Fitting a nanobody to a MADF domain

A glutamate on one of the target's helices was the most distinctive residue of this site, with the starting nanobody's CDR2 loop gathered around it. The target was a MADF domain-containing protein from Cellia, possibly just one domain of it. All structures and effects came from computation, and none from experiment.

The target sequence was: PIQATEKVLHLIQLVGTYPCLWKDSDRQYKNHEIRHQARREIGAALDEKPEDAQEKWKNLMNTYRRTKKEIARSQTTGSGASKILQDVWYGYEAMSFLHDTVVTRRTLNSVSKKVCM

The starting nanobody sequence was: EVQLVESGGGLVQPGGSLRLSCAASGRTGRILAMGWYRQAPGKGRELVAGILGSSGITGYADSVKGRFTISRDNAKNTLYLQMNSLRPEDTAVYYCAFRILTYGPDPVSNAFYWGQGTLVTVSS

Co-folded model of the target and the binder:
């Protein structure tokens, strides 16, 4: 049996192994068939419907994006130590593979990471 | 269990520099964040600097920004605080702290693991 926090961490780990689901520069990012297969595999690994796992992932992404903005804001307005050490959401660090997914125009030519397996 | 050992404190003149080290040993689990607190005599502990466990993004208290630099050596599980341009107001016992997420049968809470502290005295 997996407690709720552990199951959330497992979902995050699984999604991390499928770049097509999170890396907007991945060549398979818009490939509907490959993304569907990845979601089915994640659902099976978690013993859930793929749609339920996907909904949970969307909520985690929303929280991740909000947390990233809060961290960035704290670095420019002071109080950054508290946001980094005391207040960081555990999922933010678990989703660390997303930290460089925001692509600036200067970095659009960066080499894409491995596509979905 | 995690053990944290600080070193590098001492007596230094205003304007001087010190480098604090914090060696972590034992089972660290998933480290969410690491950092330094300090506690001046008769005061509560205050947050000085933090660094995220995987991304390495740092943050500082306003009072030390530009003078202190937090860093880590992942290979040695060691956290550092480089303190430059020290002022008498920086006099305190400095503690390293790790926020660690542990897996267990109960709901996991954010657990801070603390070192014993290292004294920094800035005085002419």
């Amino acid at each position: 049996p997996i407690q709720a926090t552990e199951k959330v961490l497992h979902l995050i780990q699984l999604v991390g192994t499928y770049p097509c689901l999170w890396k907007d520069s991945d060549r398979q990012y818009k490939n509907h068939e490959i993304r569907h297969q990845a979601r089915r595999e994640i659902g099976a690994a978690l013993d859930e419907k793929p749609e339920d796992a996907q909904e949970k992932w969307k909520n985690l992404m929303n929280t991740y994006r909000r947390t990233k903005k809060e961290i960035a804001r704290s670095q420019t307005t002071g109080s950054g130590a508290s946001k980094i050490l005391q207040d960081v959401w555990y999922g933010y660090e678990a989703m660390s593979f997303l930290h460089d997914t925001v692509v600036t125009r200067r970095t659009l030519n960066s080499v894409s990471k491995k596509v979905c397996m | 269990e995690v053990q944290l050992v600080e070193s590098g404190g001492g007596l230094v003149q205003p304007g001087g520099s010190l480098r604090l080290s914090c060696a972590a040993s034992g089972r660290t689990g998933r480290i969410l964040a690491m950092g330094w607190y300090r506690q001046a005599p008769g005061k509560g502990r205050e947050l000085v600097a933090g660094i995220l466990g995987s991304s390495g993004i740092t943050g500082y208290a306003d009072s030390v920004k530009g003078r202190f630099t937090i860093s880590r050596d992942n290979a040695k599980n060691t956290l550092y605080l480089q303190m430059n341009s020290l002022r008498p107001e920086d006099t305190a016992v400095y503690y390293c702290a790790f926020r660690i997420l542990t897996y267990g049968p109960d709901p996991v809470s954010n657990a801070f693991y603390w070192g014993q502290g290292t004294l920094v005295t800035v005085s002419s």

Numbering ran sequentially along each chain, without an antibody scheme. That glutamate, the target's E93, made hydrogen bonds with the binder's S54. Nearby, the target's L85 and Q86 met CDR1, CDR3 and framework residues, its Y90 lay against the binder's L32, and its E6 and L9 faced CDR3. A script chose changes to the binder, and each variant was compared with the best design so far, the current lead.

In round 1, the variant with G to T at position 53, S to R at 54 and G to S at 59 had far lower predicted affinity than the starting design. It could not be placed reliably on the target. Both glycines had sat at the edge of contact, so added side chains may have crowded the interface or strained the loop.

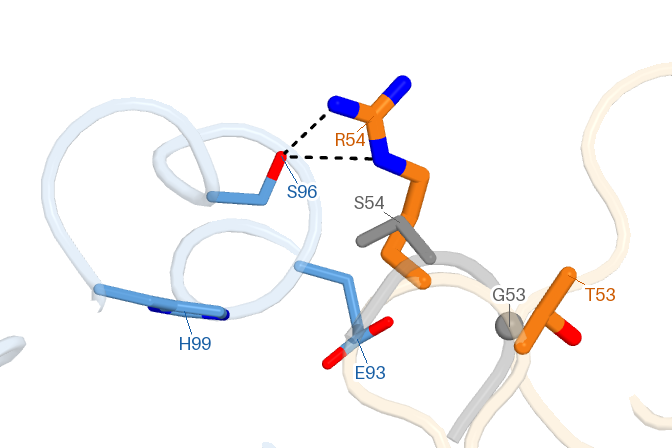
S to R at 54 and G to T at 53 near the target's E93, S96 and H99, with old side chains gray, new ones orange and target residues blue. Throughout, dashed lines are the polar contacts of just the one model drawn; the text follows the consensus of the predictions, so the two can differ.

In round 2, with R to F at position 30, S to R at 54 and Y to R at 103, predicted affinity rose. The binder's F30 settled against the target's E93 and A94, where arginine had only grazed A94. R54 kept the backbone hydrogen bond to the target's E93 and traded serine's side-chain bonds for packing against E93 and S96. R103 replaced a hydrogen bond to the target's E6 with a salt bridge. Any of these could have helped, and all three were carried into the new lead.

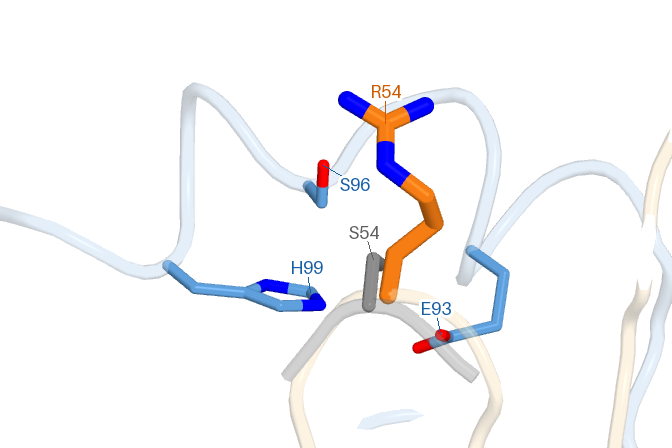
S to R at 54, with the target's E93, S96 and H99.

Modelled affinity in round 3, following G to Y at position 35, R to F at 54 and G to M at 104, decreased sharply, and no dependable complex emerged. The binder's G35 had been close to the target's L85, perhaps leaving no room for tyrosine. The lead stood.

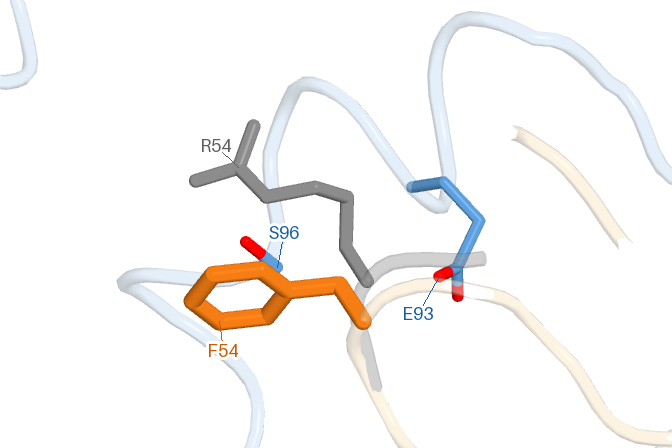
R to F at 54, with the target's E93 and S96.

The round 4 variant, S to T at position 55, D to G at 106 and F to L at 112, had similar predicted affinity and was not adopted. Threonine kept a hydroxyl and the hydrogen bonds to the target's E93. Leucine lost the ring's contacts with the target's L85 and Q86, which were either dispensable or offset by small gains elsewhere.

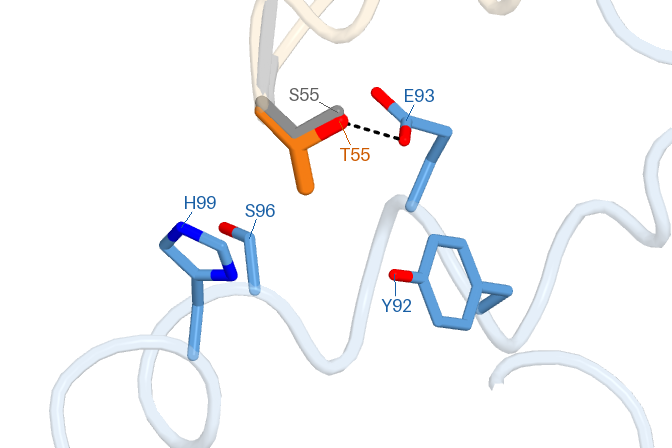
S to T at 55, with the target's Y92, E93, S96 and H99.

In round 5, with R to Y at position 54 alone, expected affinity fell, so arginine stayed. Tyrosine preserved the backbone bond to the target's E93 and the contact with S96, but no longer lay against E93. A flexible, positive side chain probably suited that acidic neighbor better than a rigid ring.

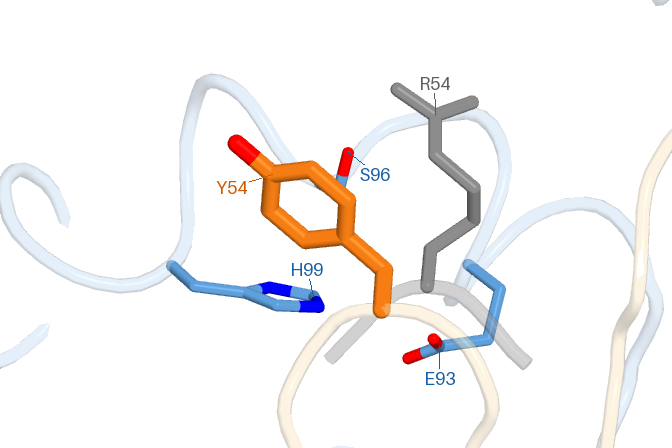
R to Y at 54, with the target's E93, S96 and H99.

Predicted affinity in round 6, following A to F at position 33, increased, and this became the current lead. Alanine had reached only the target's L85, whereas the ring covered Q86 too. The binder's L52 and I57 now met L85, while its Y37 and L47 let go of that residue. The larger side chain apparently organized a better hydrophobic fit around the leucine.

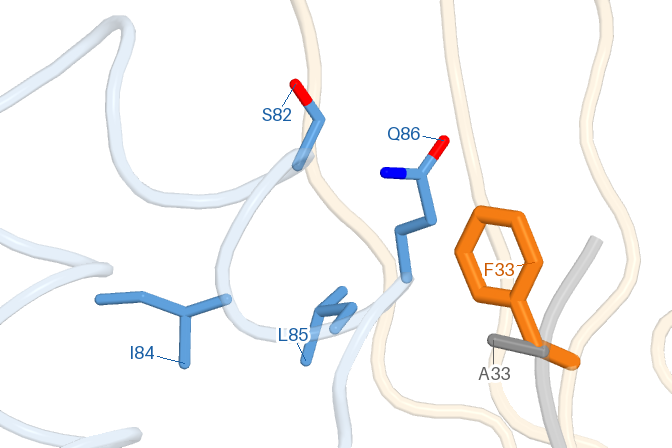
A to F at 33, with the target's S82, I84, L85 and Q86.

Round 7's variant, F to M at position 30, F to A at 33 and V to I at 108, had lower predicted affinity and was dropped. Methionine retained the contacts with the target's E93 and A94, and isoleucine added one with its L9. But the pose shifted and the packing around the target's L85 reverted, making the lost ring at 33 the likeliest cause.

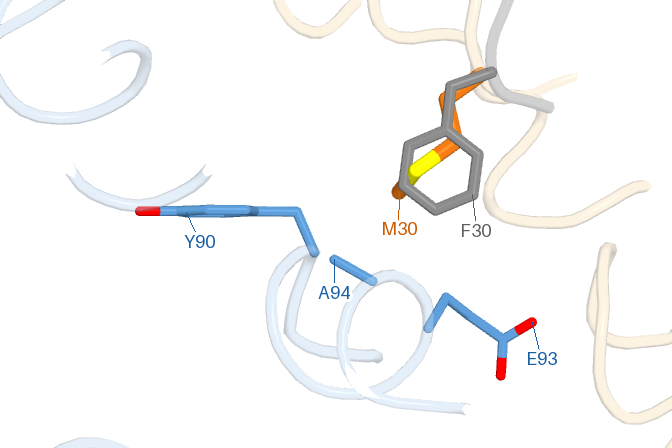
F to M at 30, with the target's Y90, E93 and A94.

In round 8, with F to L at position 30, G to R at 50 and D to E at 106, computed affinity fell steeply, and the binding geometry was left unresolved. The binder's G50, like G35, had bordered the target's L85. A long, charged side chain there might have clashed, though this was not tested alone. The lead was unchanged.

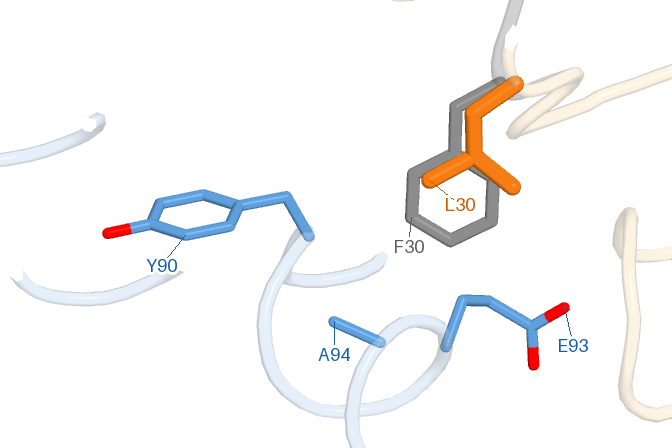
F to L at 30, overlaid on the earlier design's pose, with the target's Y90, E93 and A94.

Predicted affinity in round 9, following P to E at position 107, was maintained. Glutamate rested against the target's I2, which proline had only brushed, but this peripheral contact seemed to add little. Proline stayed.

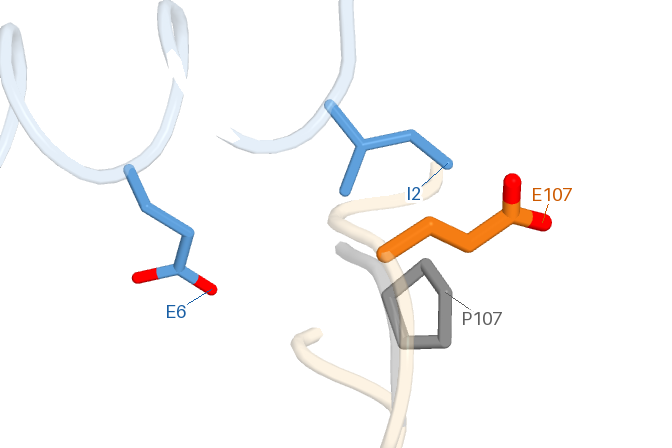
P to E at 107, with the target's I2 and E6.

The round 10 variant, F to A at position 33, G to R at 104 and P to G at 105, had lower modelled affinity and was set aside. The new CDR3 residues only skimmed the target's E6 and I2. Once more the binder's L52 and I57 lost the target's L85, consistent with the ring at 33 supporting that cluster.

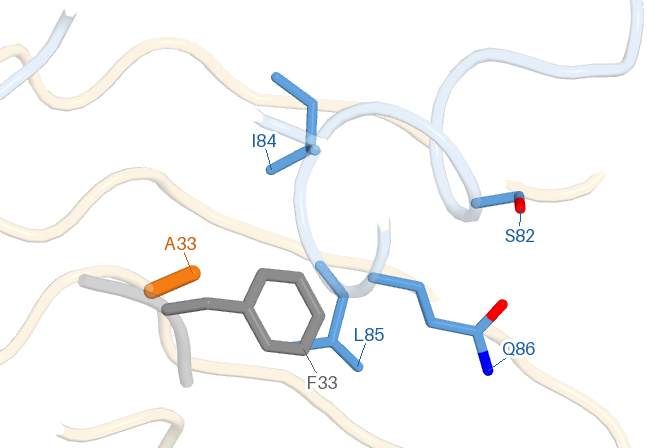
F to A at 33, with the target's S82, I84, L85 and Q86.

In round 11, with L to F at position 32, L to S at 52 and L to F at 101, predicted affinity fell a long way, and no trustworthy pose remained. The binder's L52 had spanned the target's L85, V88, Y92 and E93, a surface too broad for serine. The other two leucines had both touched the target's Y90, so blame could not be assigned. All three were kept.

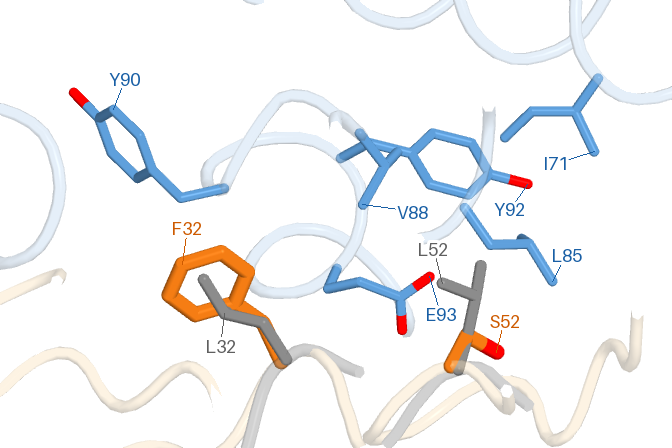
L to S at 52 and L to F at 32, with the target's I71, L85, V88, Y90, Y92 and E93.

Expected affinity in round 12, following F to H at position 33, L to Y at 52 and R to D at 54, decreased greatly, again without a credible complex. Two hydrophobic contacts with the target's L85 had been altered, and a negative charge placed beside its E93. Either might have been damaging, and the lead held.

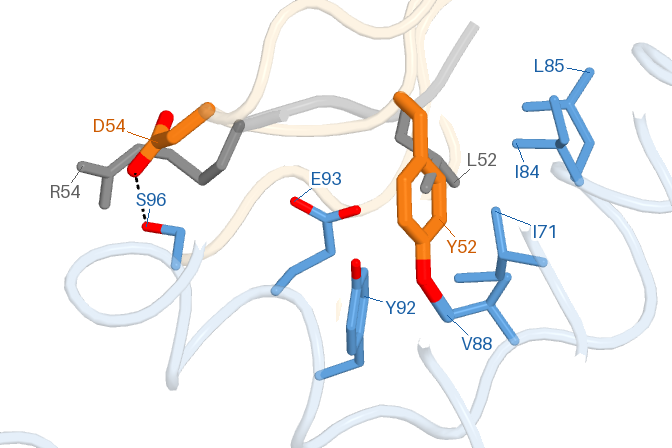
L to Y at 52 and R to D at 54, with the target's I71, I84, L85, V88, Y92, E93 and S96.

Round 13's variant, L to K at position 32, P to Y at 107 and F to Y at 112, had lower predicted affinity and was discarded. Lysine still touched the target's Y90 and bonded to the backbone of V88, while the tyrosines bonded to the target's Q3 and Q86. The binder's R99 gained a salt bridge to the target's D87 but lost its own bond to V88. The new polar contacts may not have repaid the cost of shedding water.

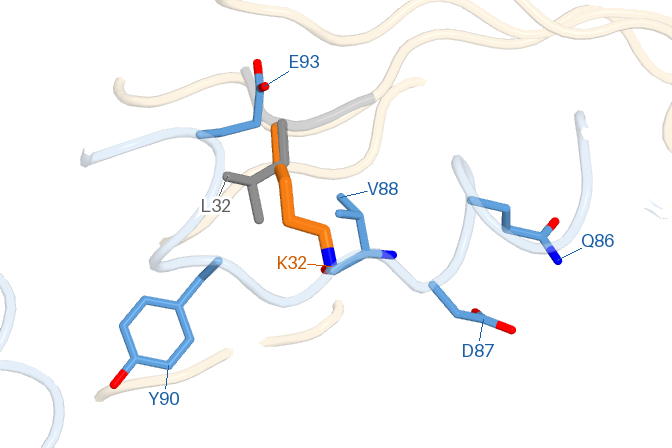
L to K at 32, with the target's Q86, D87, V88, Y90 and E93.

In round 14, with L to W at position 101, computed affinity fell. Leucine had bridged the target's L9 and Y90, whereas tryptophan met T5 and L9 and left Y90. The bulkier ring apparently fitted that gap less well, and leucine stayed.

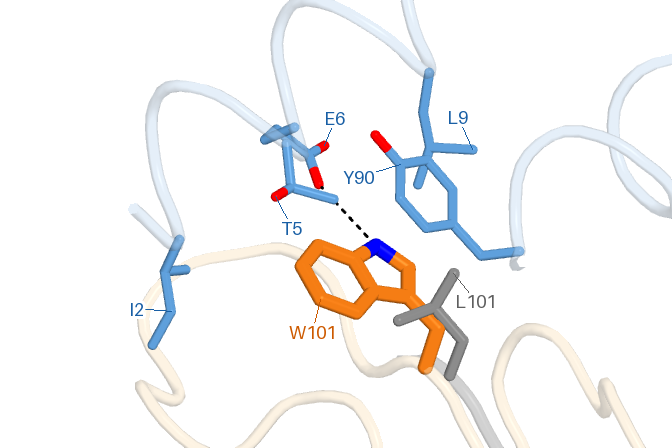
L to W at 101, with the target's I2, T5, E6, L9 and Y90.

Predicted affinity in round 15, following G to A at position 53, S to T at 55 and F to L at 112, was maintained, leaving the lead in place. The hydrogen bonds from 53 and 55 to the target's E93 survived, so there seemed to be room for an extra methyl at each. Weaker contact between 112 and the target's Q86 again carried no evident net cost.

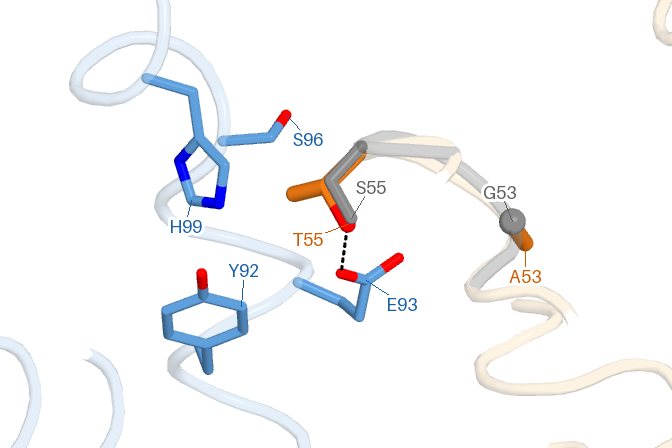
S to T at 55 and G to A at 53, with the target's Y92, E93, S96 and H99.

The round 16 variant, S to A at position 55, R to K at 103 and V to A at 108, had similar predicted affinity and was not taken forward. A55 lost the hydroxyl's bond to the target's E93 but kept the backbone one, and A108 drew away from the target's E6. The binder's R103 had by then only a marginal contact with E6, as did lysine. None of these side chains appeared essential.

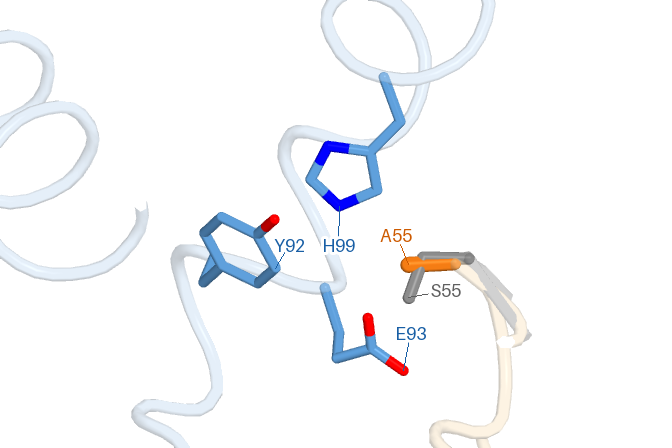
S to A at 55, with the target's Y92, E93 and H99.

In round 17, with F to R at position 30, F to Y at 33 and D to N at 106, modelled affinity fell heavily, so the lead remained. Arginine gave up most of the contact with the target's E93 and A94. Tyrosine still covered the target's L85 and Q86, but the binder's G53 lost its bond to E93, and its F112 lost Q86. The missing ring at 30 and the added hydroxyl at 33 were both plausible causes.

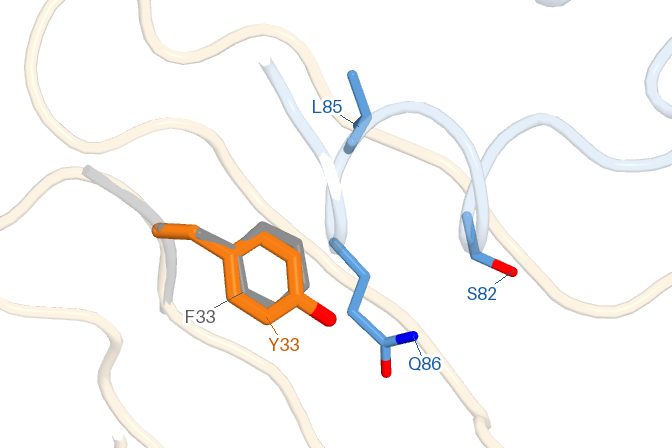
F to Y at 33, with the target's S82, L85 and Q86.

Predicted affinity in round 18, following L to A at position 32, decreased sharply. Alanine could not reach the target's Y90 and only grazed its E93. Because this change came alone, it pointed to leucine's packing against the tyrosine ring as a mainstay of the interface. Leucine was retained.

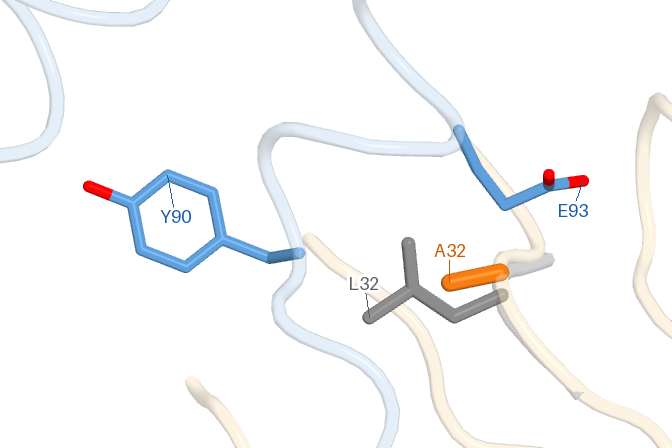
L to A at 32, with the target's Y90 and E93.

The best design overall was therefore the lead from round 6, carrying F30, F33, R54 and R103. It was predicted to bind far better than the start, with moderate confidence in the modelled interface.

Its sequence was: EVQLVESGGGLVQPGGSLRLSCAASGRTGFILFMGWYRQAPGKGRELVAGILGRSGITGYADSVKGRFTISRDNAKNTLYLQMNSLRPEDTAVYYCAFRILTRGPDPVSNAFYWGQGTLVTVSS

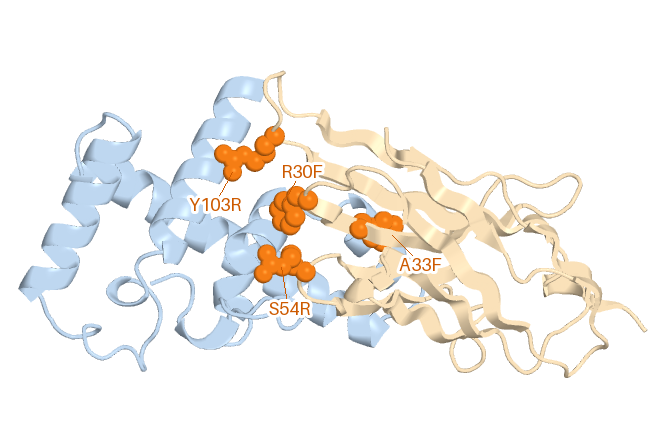
The whole final complex, with the target pale blue, the binder pale orange and side chains that differ from the start as orange spheres.

The predictions favored, above all, well-fitted hydrophobic side chains around the target's L85 and Y90. Single changes supported the binder's F33 over L85 and Q86, its L32 against Y90, and its L101 between Y90 and L9. The binder's L52 and F30 also looked useful, although neither was varied alone. Around the target's E93, the favored arrangement was backbone hydrogen bonding from binder positions 53 to 55, with arginine preferred to tyrosine at 54 and a small residue at 55. The binder's R99 added bonds to the target's backbone at Q86 and V88, but was never varied.

Positions 107 and 112 of the binder seemed more forgiving, and extra polar contacts did not reliably help. The predictions argued against shrinking 32 or 33, against tryptophan at 101 and, more tentatively, against replacing the glycines at 35 and 50 with large side chains beside the target's L85.